Biochemist: How does an antibody grip a largely helical surface where leucines lie among glutamates, with an arginine and a glutamine nearby? It has to cover greasy side chains without stranding their polar neighbours. The target is a GSKIP domain-containing protein from Deinococcus, and the binder is an Fv, numbered sequentially along each chain.

Target: MNVTRHFSDTRTPEGRVRFLLSSDRVQLRAEGKGWQHQSNHQSLEEAANFLAVVPNIPQRLYEQTLGDLEQQLAFAGAA

Starting antibody: VH: QVQLVQSGAEVKKPGASVKVSCKAFGYTFTSSSIHWVRQAPGQGLEWVGWIYPFLGATNYAQKFQGRVTMTRDTSISTAYMELSRLRSDDTAVYYCARYNTRIDALDIWGQGTMVTVSS VL: DIQMTQSPSSVSASVGDRVTIACRASESVYDYFNWYQQRPGKAPQLLIYAASNLQSGVPSRFSGSGSGTDFTLTINSLQPEDFATYYCQQDYISPITFGGGTKLEIK

Computed backbone of the complex, before any changes:
């Protein structure tokens, strides 16, 4: 069964970035005004590295996304 | 208390590479991106790129794409910038700076590392 | 790329004067805009973030205003330690860009 769950979902005035977990991969979905991106990765690290080079991603959206991702990872580890 | 301490000055020949270090103190190194900014003698500030130490994700200015590599070692709270195929116009002071996500600005800067490229 | 144009490129003023430095972005950066001070031989230091907020430890004689494309830094009652170069910066989108700087000389 291929079940997709939101691991992290960042929204700012500049756009939205989601990291979605499925059984064996991470789906990256990023979007904003006039652009969008979707890709699959082996890990959150690979997805975050790829997000860094997505054309047109606003700086605040990217920085907030990595901060939210770090917070979500720390939260999950504490559980 | 919060500070960034950079490696010492470097003198290089054209075509060589340089690796500058930036050690963080007094805050959680993995929680903030480190930006690299350079300043040629008598000139303004030029952004080189950033690294987010938690996962090692990077973003480089197009001008440096293919010549710059930013890395980090989280065990010693240190970021690195390596610039290859050096040219004389790469002569500059290279700064690292912390991006503070609470205020969305570069609030703490290293002291700078002078890199001189001369034949 | 978003170009940041500062004016004037230099200014001379006396202690106690009021000084205004302008910065214009080539397209809207909203309030994703900062001011930095760089004293001779030193690293830049954050002065103002989000267009108008003073960084901790910055004297109240400094103020920033503006949004979108037109921004202003004002120094009231200029002090000898304010001799420095001032840079504006946008951090809305990559590449992050700085203004050309304004050198403040105190007579």
């Amino acid at each position: 069964m291929n079940v997709t769950r939101h691991f992290s979902d960042t929204r700012t005035p500049e756009g939205r970035v989601r990291f979605l977990l499925s059984s064996d991969r991470v789906q990256l979905r990023a979007e904003g005004k006039g652009w969008q991106h979707q890709s699959n990765h082996q890990s959150l690290e690979e997805a975050a590295n790829f997000l860094a080079v997505v054309p047109n991603i606003p700086q605040r959206l990217y920085e907030q996304t990595l901060g939210d991702l770090e917070q979500q990872l720390a939260f999950a580890g504490a559980a | 208390q919060v500070q960034l301490v950079q490696s010492g000055a470097e003198v290089k020949k054209p075509g060589a590479s340089v690796k500058v270090s930036c050690k963080a103190f007094g805050y959680t190194f993995t929680s903030s991106s480190i930006h690299w900014v350079r300043q040629a003698p008598g000139q303004g500030l030029e952004w080189v790129g950033w690294i987010y130490p938690f996962l090692g994700a990077t973003n480089y200015a197009q001008k440096f794409q293919g010549r710059v590599t930013m890395t980090r070692d989280t065990s010693i709270s240190t970021a690195y910038m390596e610039l290859s195929r050096l040219r004389s116009d790469d002569t500059a002071v290279y700064y690292c700076a912390r991006y503070n996500t609470r205020i969305d600005a570069l609030d703490i800067w290293g002291q700078g590392t002078m890199v001189t490229v001369s034949s | 790329d978003i170009q940041m144009t500062q004016s004037p490129s230099s200014v001379s003023a006396s202690v106690g004067d009021r000084v205004t430095i302008a910065c214009r972005a080539s397209e809207s950066v909203y309030d994703y805009f900062n001011w930095y001070q760089q004293r001779p031989g030193k690293a830049p230091q954050l002065l103002i973030y989000a267009a108008s907020n003073l960084q901790s430890g910055v004297p109240s004689r400094f103020s920033g205003s503006g949004s979108g494309t037109d921004f202003t830094l004002t120094i009231n009652s200029l002090q000898p330690e304010d001799f420095a170069t001032y840079y504006c910066q946008q951090d809305y989108i990559s590449p992050i860009t700085f203004g050309g700087g304004t050198k403040l000389e105190i007579k």

Structural biologist: Every structure and every effect on binding here is computed, not measured.

Biochemist: The first variant combines heavy-chain Y52R with light-chain Y32A/I96F. What happens?

Structural biologist: Initially, heavy-chain Y52 rests on target L66, light-chain Y32 hydrogen-bonds to target E14 and touches R60, and light-chain I96 meets target Q59. The variant ranks far higher and becomes the best design so far. R52 keeps the L66 contact and forms salt bridges with target E63 and E70. A32 only grazes R60, which now pairs with light-chain D31, and F96 lies against Q59. Hydrogen bonds from heavy-chain T30 and light-chain S94 disappear. Charge pairing or fuller packing may help, but no single swap can take the credit here.

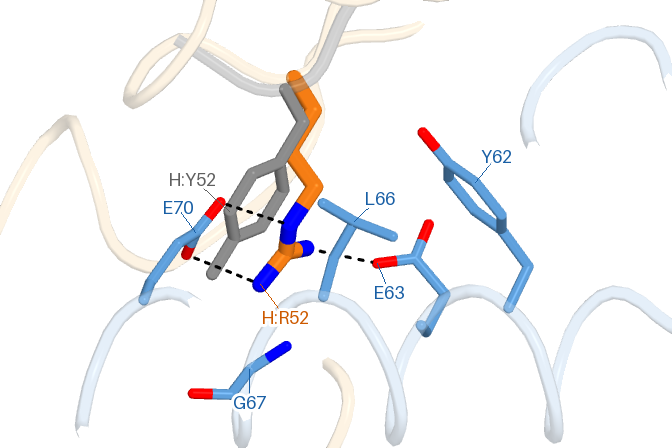
Heavy-chain Y52R, with the old side chain gray, the new one orange, and target Y62, E63, L66, G67 and E70 blue. The close-ups each come from a single predicted structure, whose polar contacts are dashed; only those that persist from model to model count as bonds in the text.

Biochemist: What about heavy-chain D104P?

Structural biologist: That CDR-H3 aspartate forms a salt bridge with target R60. The ranking hardly moves, so D104 stays. Proline still touches R60 without the charge, suggesting that this salt bridge is dispensable.

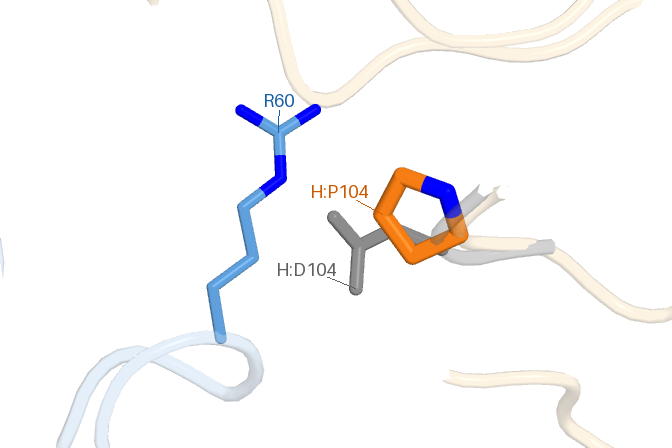
Heavy-chain D104P beside target R60.

Biochemist: And light-chain Y92T, in CDR-L3?

Structural biologist: Y92 leans on target P58 and makes a backbone-to-backbone hydrogen bond with Q59. The variant is predicted to bind far more weakly, and no reliable pose emerges. Threonine has the same backbone groups, so the ring may be what holds them in place.

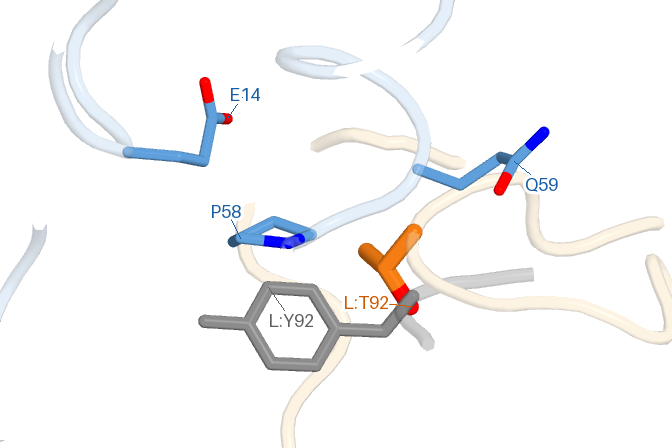
Light-chain Y92T with target E14, P58 and Q59.

Biochemist: How does heavy-chain A57G fare?

Structural biologist: This CDR-H2 alanine sits against target N49. The modelled interface improves, and the swap is carried forward. Glycine makes a backbone hydrogen bond to N49, perhaps because losing the methyl lets the loop approach more comfortably.

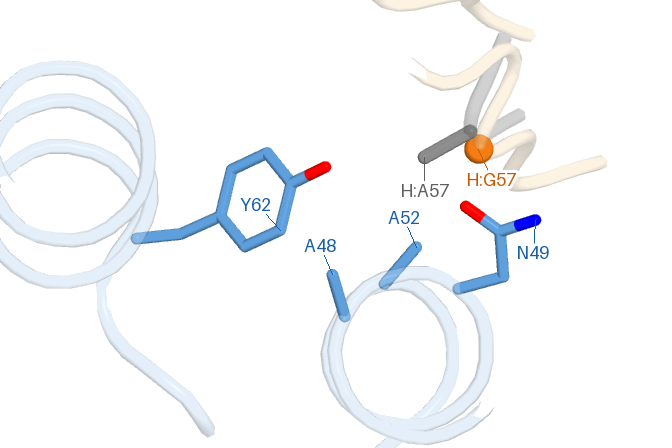
Heavy-chain A57G with target A48, N49, A52 and Y62.

Biochemist: Suppose light-chain F96I restores the starting isoleucine?

Structural biologist: F96 contacts target Q59. This variant ranks far below the best design so far and cannot be placed with confidence. That isolates one of the first three swaps: phenylalanine matters, probably because its broad face supports the glutamine better than a branched side chain does.

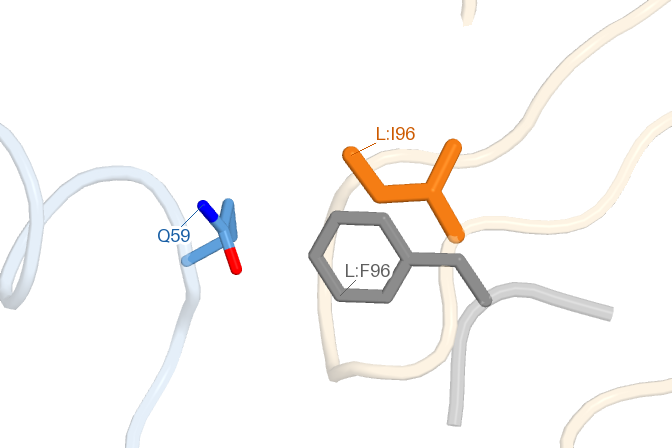
Light-chain F96I beside target Q59.

Biochemist: What comes of heavy-chain S33Y/W50D/T58I?

Structural biologist: S33 hydrogen-bonds to target E63, W50 covers target A52 and Y62, and T58 just brushes target A52 and V53. The combination is expected to be a much weaker binder, with no trustworthy pose. Crowding at the serine site or replacing a large ring with a charge could be responsible, but the effects cannot be separated.

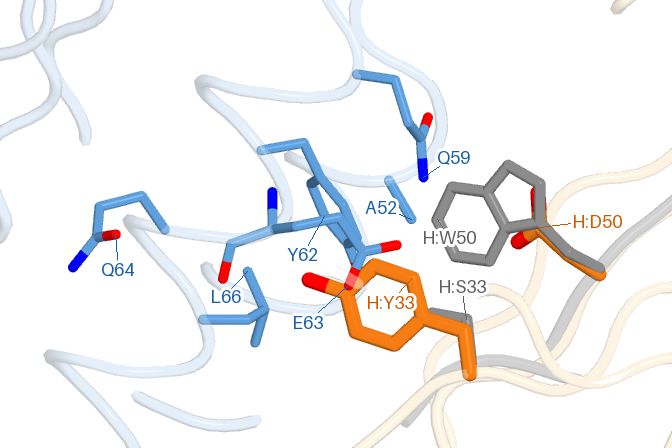
Heavy-chain S33Y/W50D laid onto the earlier design's pose, near target A52, Y62 and E63.

Biochemist: And heavy-chain F54K/L55Y with light-chain I93L?

Structural biologist: F54 lies on target E70 and L73, L55 on target E45 and L73, and I93 on target N56. This variant ranks lower. K54 retains E70, while Y55 reaches target E45, A48 and L66 and bonds through its backbone to N49. L93 adds target P58. Neither new heavy-chain residue touches L73, which might contribute, though no swap is isolated.

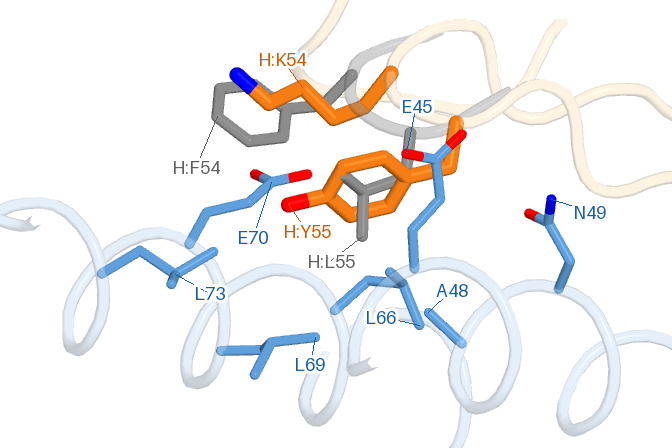
Heavy-chain F54K/L55Y near target E45, A48, N49, L66, E70 and L73.

Biochemist: What does light-chain I93M do alone?

Structural biologist: The isoleucine touches N56 in a target loop. Predicted binding is about the same, so I93 remains. Methionine keeps that contact, and heavy-chain L55 gains a backbone hydrogen bond to target N49. The position seems to tolerate some variation in shape.

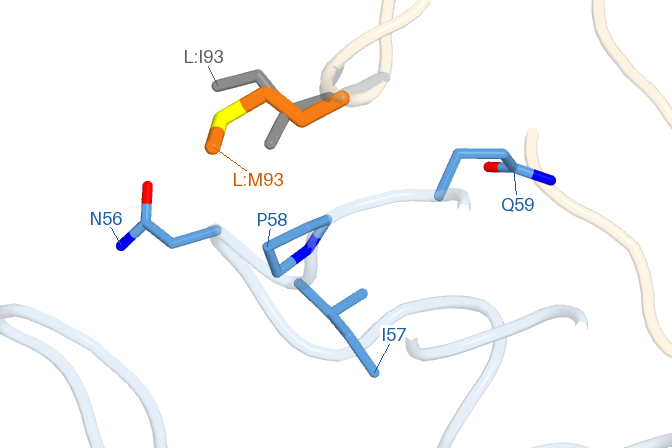
Light-chain I93M with target N56, I57, P58 and Q59.

Biochemist: How about heavy-chain R52K/N59S with light-chain I93F?

Structural biologist: R52 pairs with target E63 and E70, N59 hydrogen-bonds to the backbone of target A52, and I93 meets target N56. The modelled interface deteriorates sharply. Lysine keeps E63 and L66 but loses E70, serine and phenylalanine make only glancing contacts, and heavy-chain L55 leaves target L73. Several losses may add up.

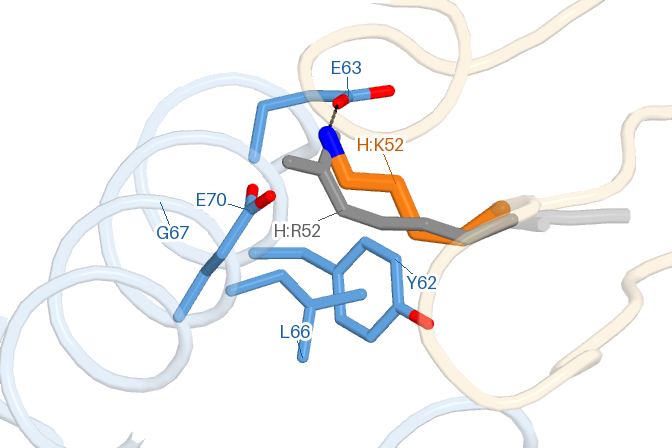
Heavy-chain R52K near target E63, L66 and E70.

Biochemist: What if light-chain A32W puts a ring back into CDR-L1?

Structural biologist: Alanine scarcely reaches target R60. With tryptophan, the design ranks far lower and has no dependable pose. My inference is that bulk here obstructs the pairing of light-chain D31 with R60, which is also absent with the starting tyrosine.

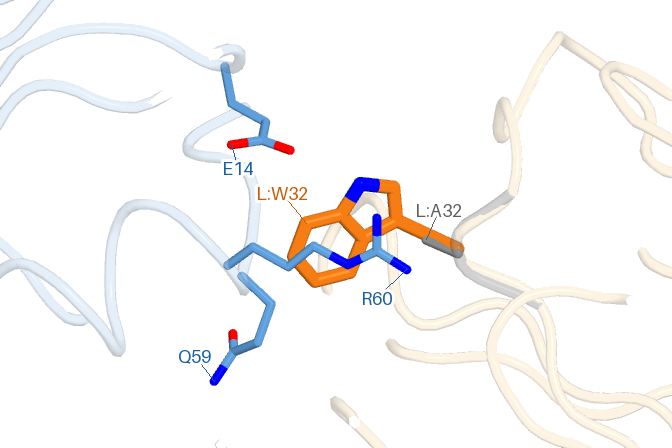
Light-chain A32W laid onto the earlier design's pose, with target E14, Q59 and R60.

Biochemist: And heavy-chain L55V?

Structural biologist: Leucine spans target E45 and L73. The valine variant is predicted to bind much more weakly, and its placement is uncertain. Valine is shorter and branches next to the backbone, so it may lack the reach or distort the loop.

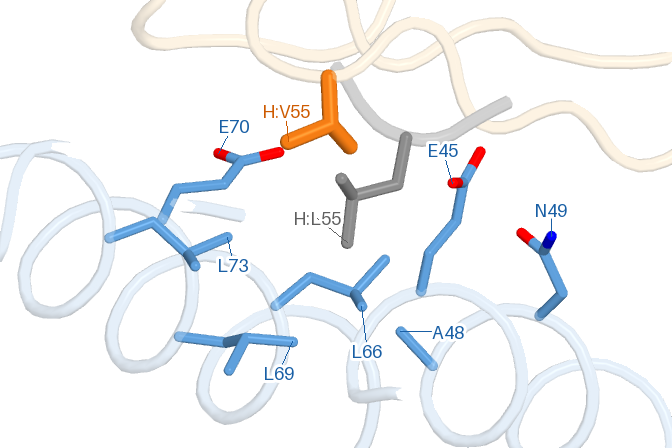
Heavy-chain L55V near target E45, N49, L69 and L73.

Biochemist: What happens with light-chain D31E?

Structural biologist: D31 holds target R60 through a salt bridge and a backbone hydrogen bond. The swap ranks far lower. Glutamate hardly contacts R60, which pairs with light-chain D91 instead. The charge is unchanged, so the extra methylene probably spoils the geometry.

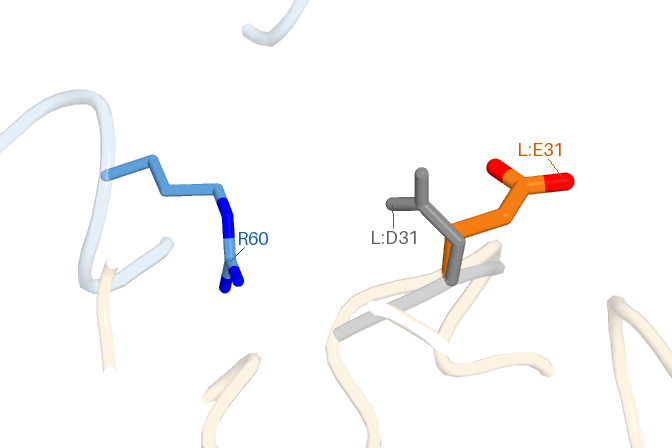
Light-chain D31E beside target R60.

Biochemist: How does heavy-chain F54Y compare?

Structural biologist: The phenylalanine lies across target E70 and L73. The tyrosine variant is expected to be a stronger binder and becomes the best design so far. Y54 keeps only the E70 contact, so the contacts don't explain the gain.

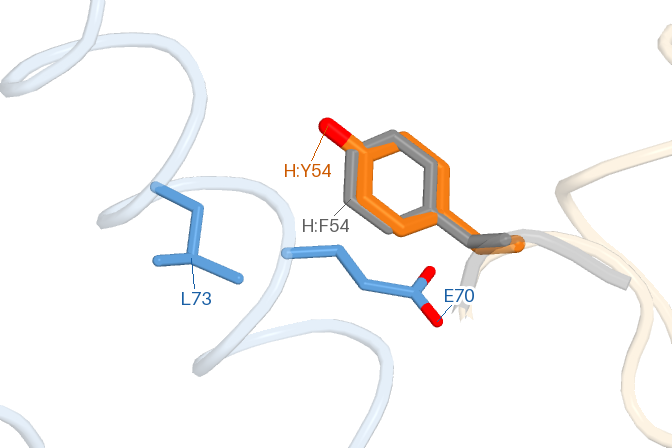
Heavy-chain F54Y with target E70 and L73.

Biochemist: And heavy-chain N59W?

Structural biologist: Asparagine bonds to the backbone of target A52. The modelled interface deteriorates, so N59 stays. Tryptophan preserves that bond and adds target V53, while light-chain I93 and S94 gain contacts with target I57 and Q59. However, heavy-chain G57 loses its hydrogen bond to target N49, suggesting that the large ring displaces CDR-H2.

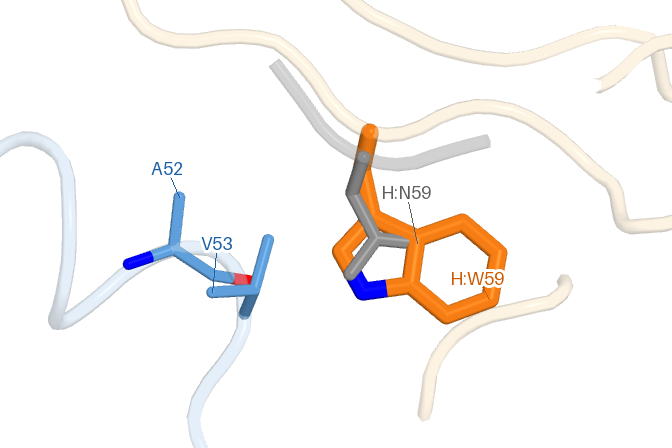
Heavy-chain N59W with target A52 and V53.

Biochemist: What about heavy-chain R52Y, returning to the starting residue?

Structural biologist: Arginine now touches target Y62 and L66 and forms salt bridges with E63 and E70. The variant is predicted to bind more tightly, and the swap is kept. Tyrosine nestles against Y62, E63 and L66. Nearby, heavy-chain S33 gains a backbone hydrogen bond to E63, W50 reaches target Q59, and Y54 takes over target L73 from L55. Better packing apparently outweighs the salt bridges here, which suggests that the first variant's gain comes from its light-chain swaps.

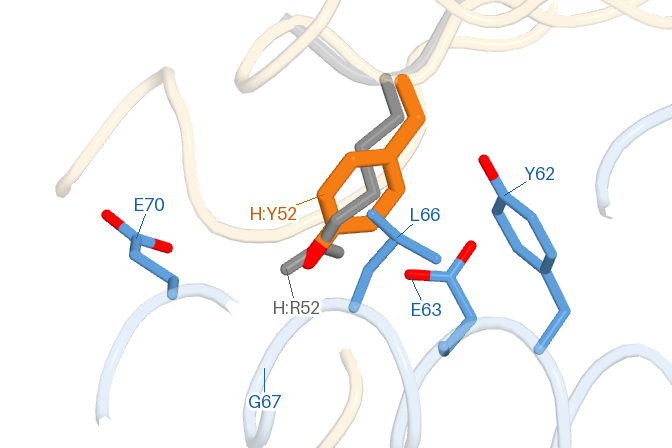
Heavy-chain R52Y near target Y62, E63, L66 and E70.

Biochemist: What does heavy-chain Y99F do?

Structural biologist: This CDR-H3 tyrosine rests against target Q59 and E63. Removing its hydroxyl makes the design rank far lower. Phenylalanine retains both contacts, but heavy-chain S33 loses its backbone bond to E63. The hydroxyl may help organize this polar patch, though the contacts hardly explain so large a drop.

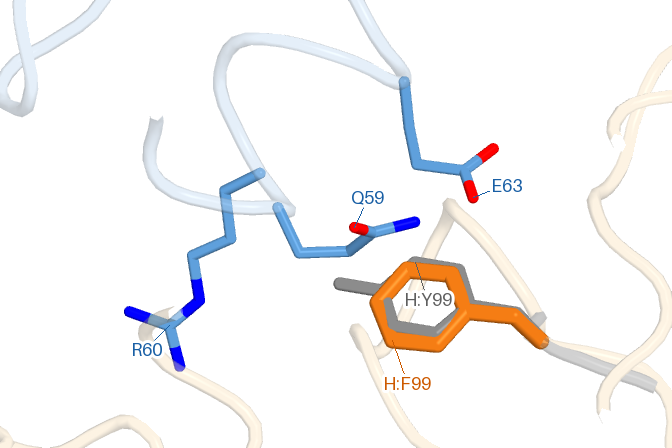
Heavy-chain Y99F with target Q59, R60 and E63.

Biochemist: Which design is best overall?

Structural biologist: The one carrying heavy-chain F54Y/A57G and light-chain Y32A/I96F, with heavy-chain Y52 restored. It ranks far above the start, and its interface is confidently predicted.

Its sequence is: VH: QVQLVQSGAEVKKPGASVKVSCKAFGYTFTSSSIHWVRQAPGQGLEWVGWIYPYLGGTNYAQKFQGRVTMTRDTSISTAYMELSRLRSDDTAVYYCARYNTRIDALDIWGQGTMVTVSS VL: DIQMTQSPSSVSASVGDRVTIACRASESVYDAFNWYQQRPGKAPQLLIYAASNLQSGVPSRFSGSGSGTDFTLTINSLQPEDFATYYCQQDYISPFTFGGGTKLEIK

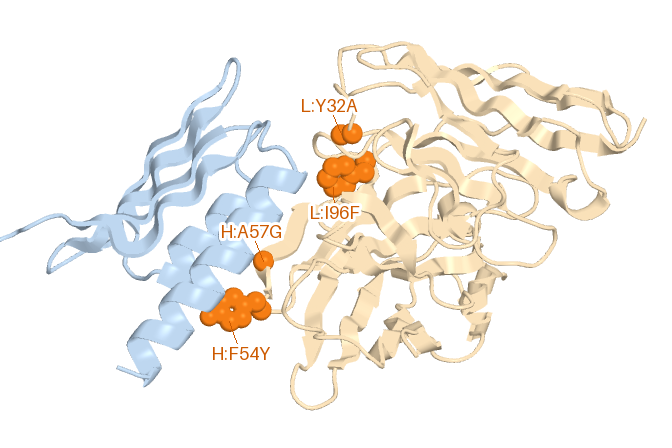
The final complex, with the target pale blue, the binder pale orange and side chains that differ from the start as orange spheres.

Biochemist: So what does this target want from a binder?

Structural biologist: The predictions favor aromatic rings around target P58, Q59, Y62, E63 and L66, supplied by light-chain Y92 and F96 and heavy-chain W50, Y52 and Y99, with heavy-chain S33 hydrogen-bonding to E63. At target R60, they favor the short acid of light-chain D31 beside a small A32. In heavy-chain CDR-H2, they prefer tyrosine at 54, leucine at 55, glycine at 57 for backbone bonding to target N49, and asparagine at 59. Heavy-chain 104 and light-chain 93 allow some latitude.

They argue against tryptophan at light-chain 32 or heavy-chain 59, and against giving up the rings at light-chain 92 and 96. Even conservative swaps need care: lengthening light-chain D31, shortening heavy-chain L55 or removing the hydroxyl of heavy-chain Y99 each carries a large predicted cost.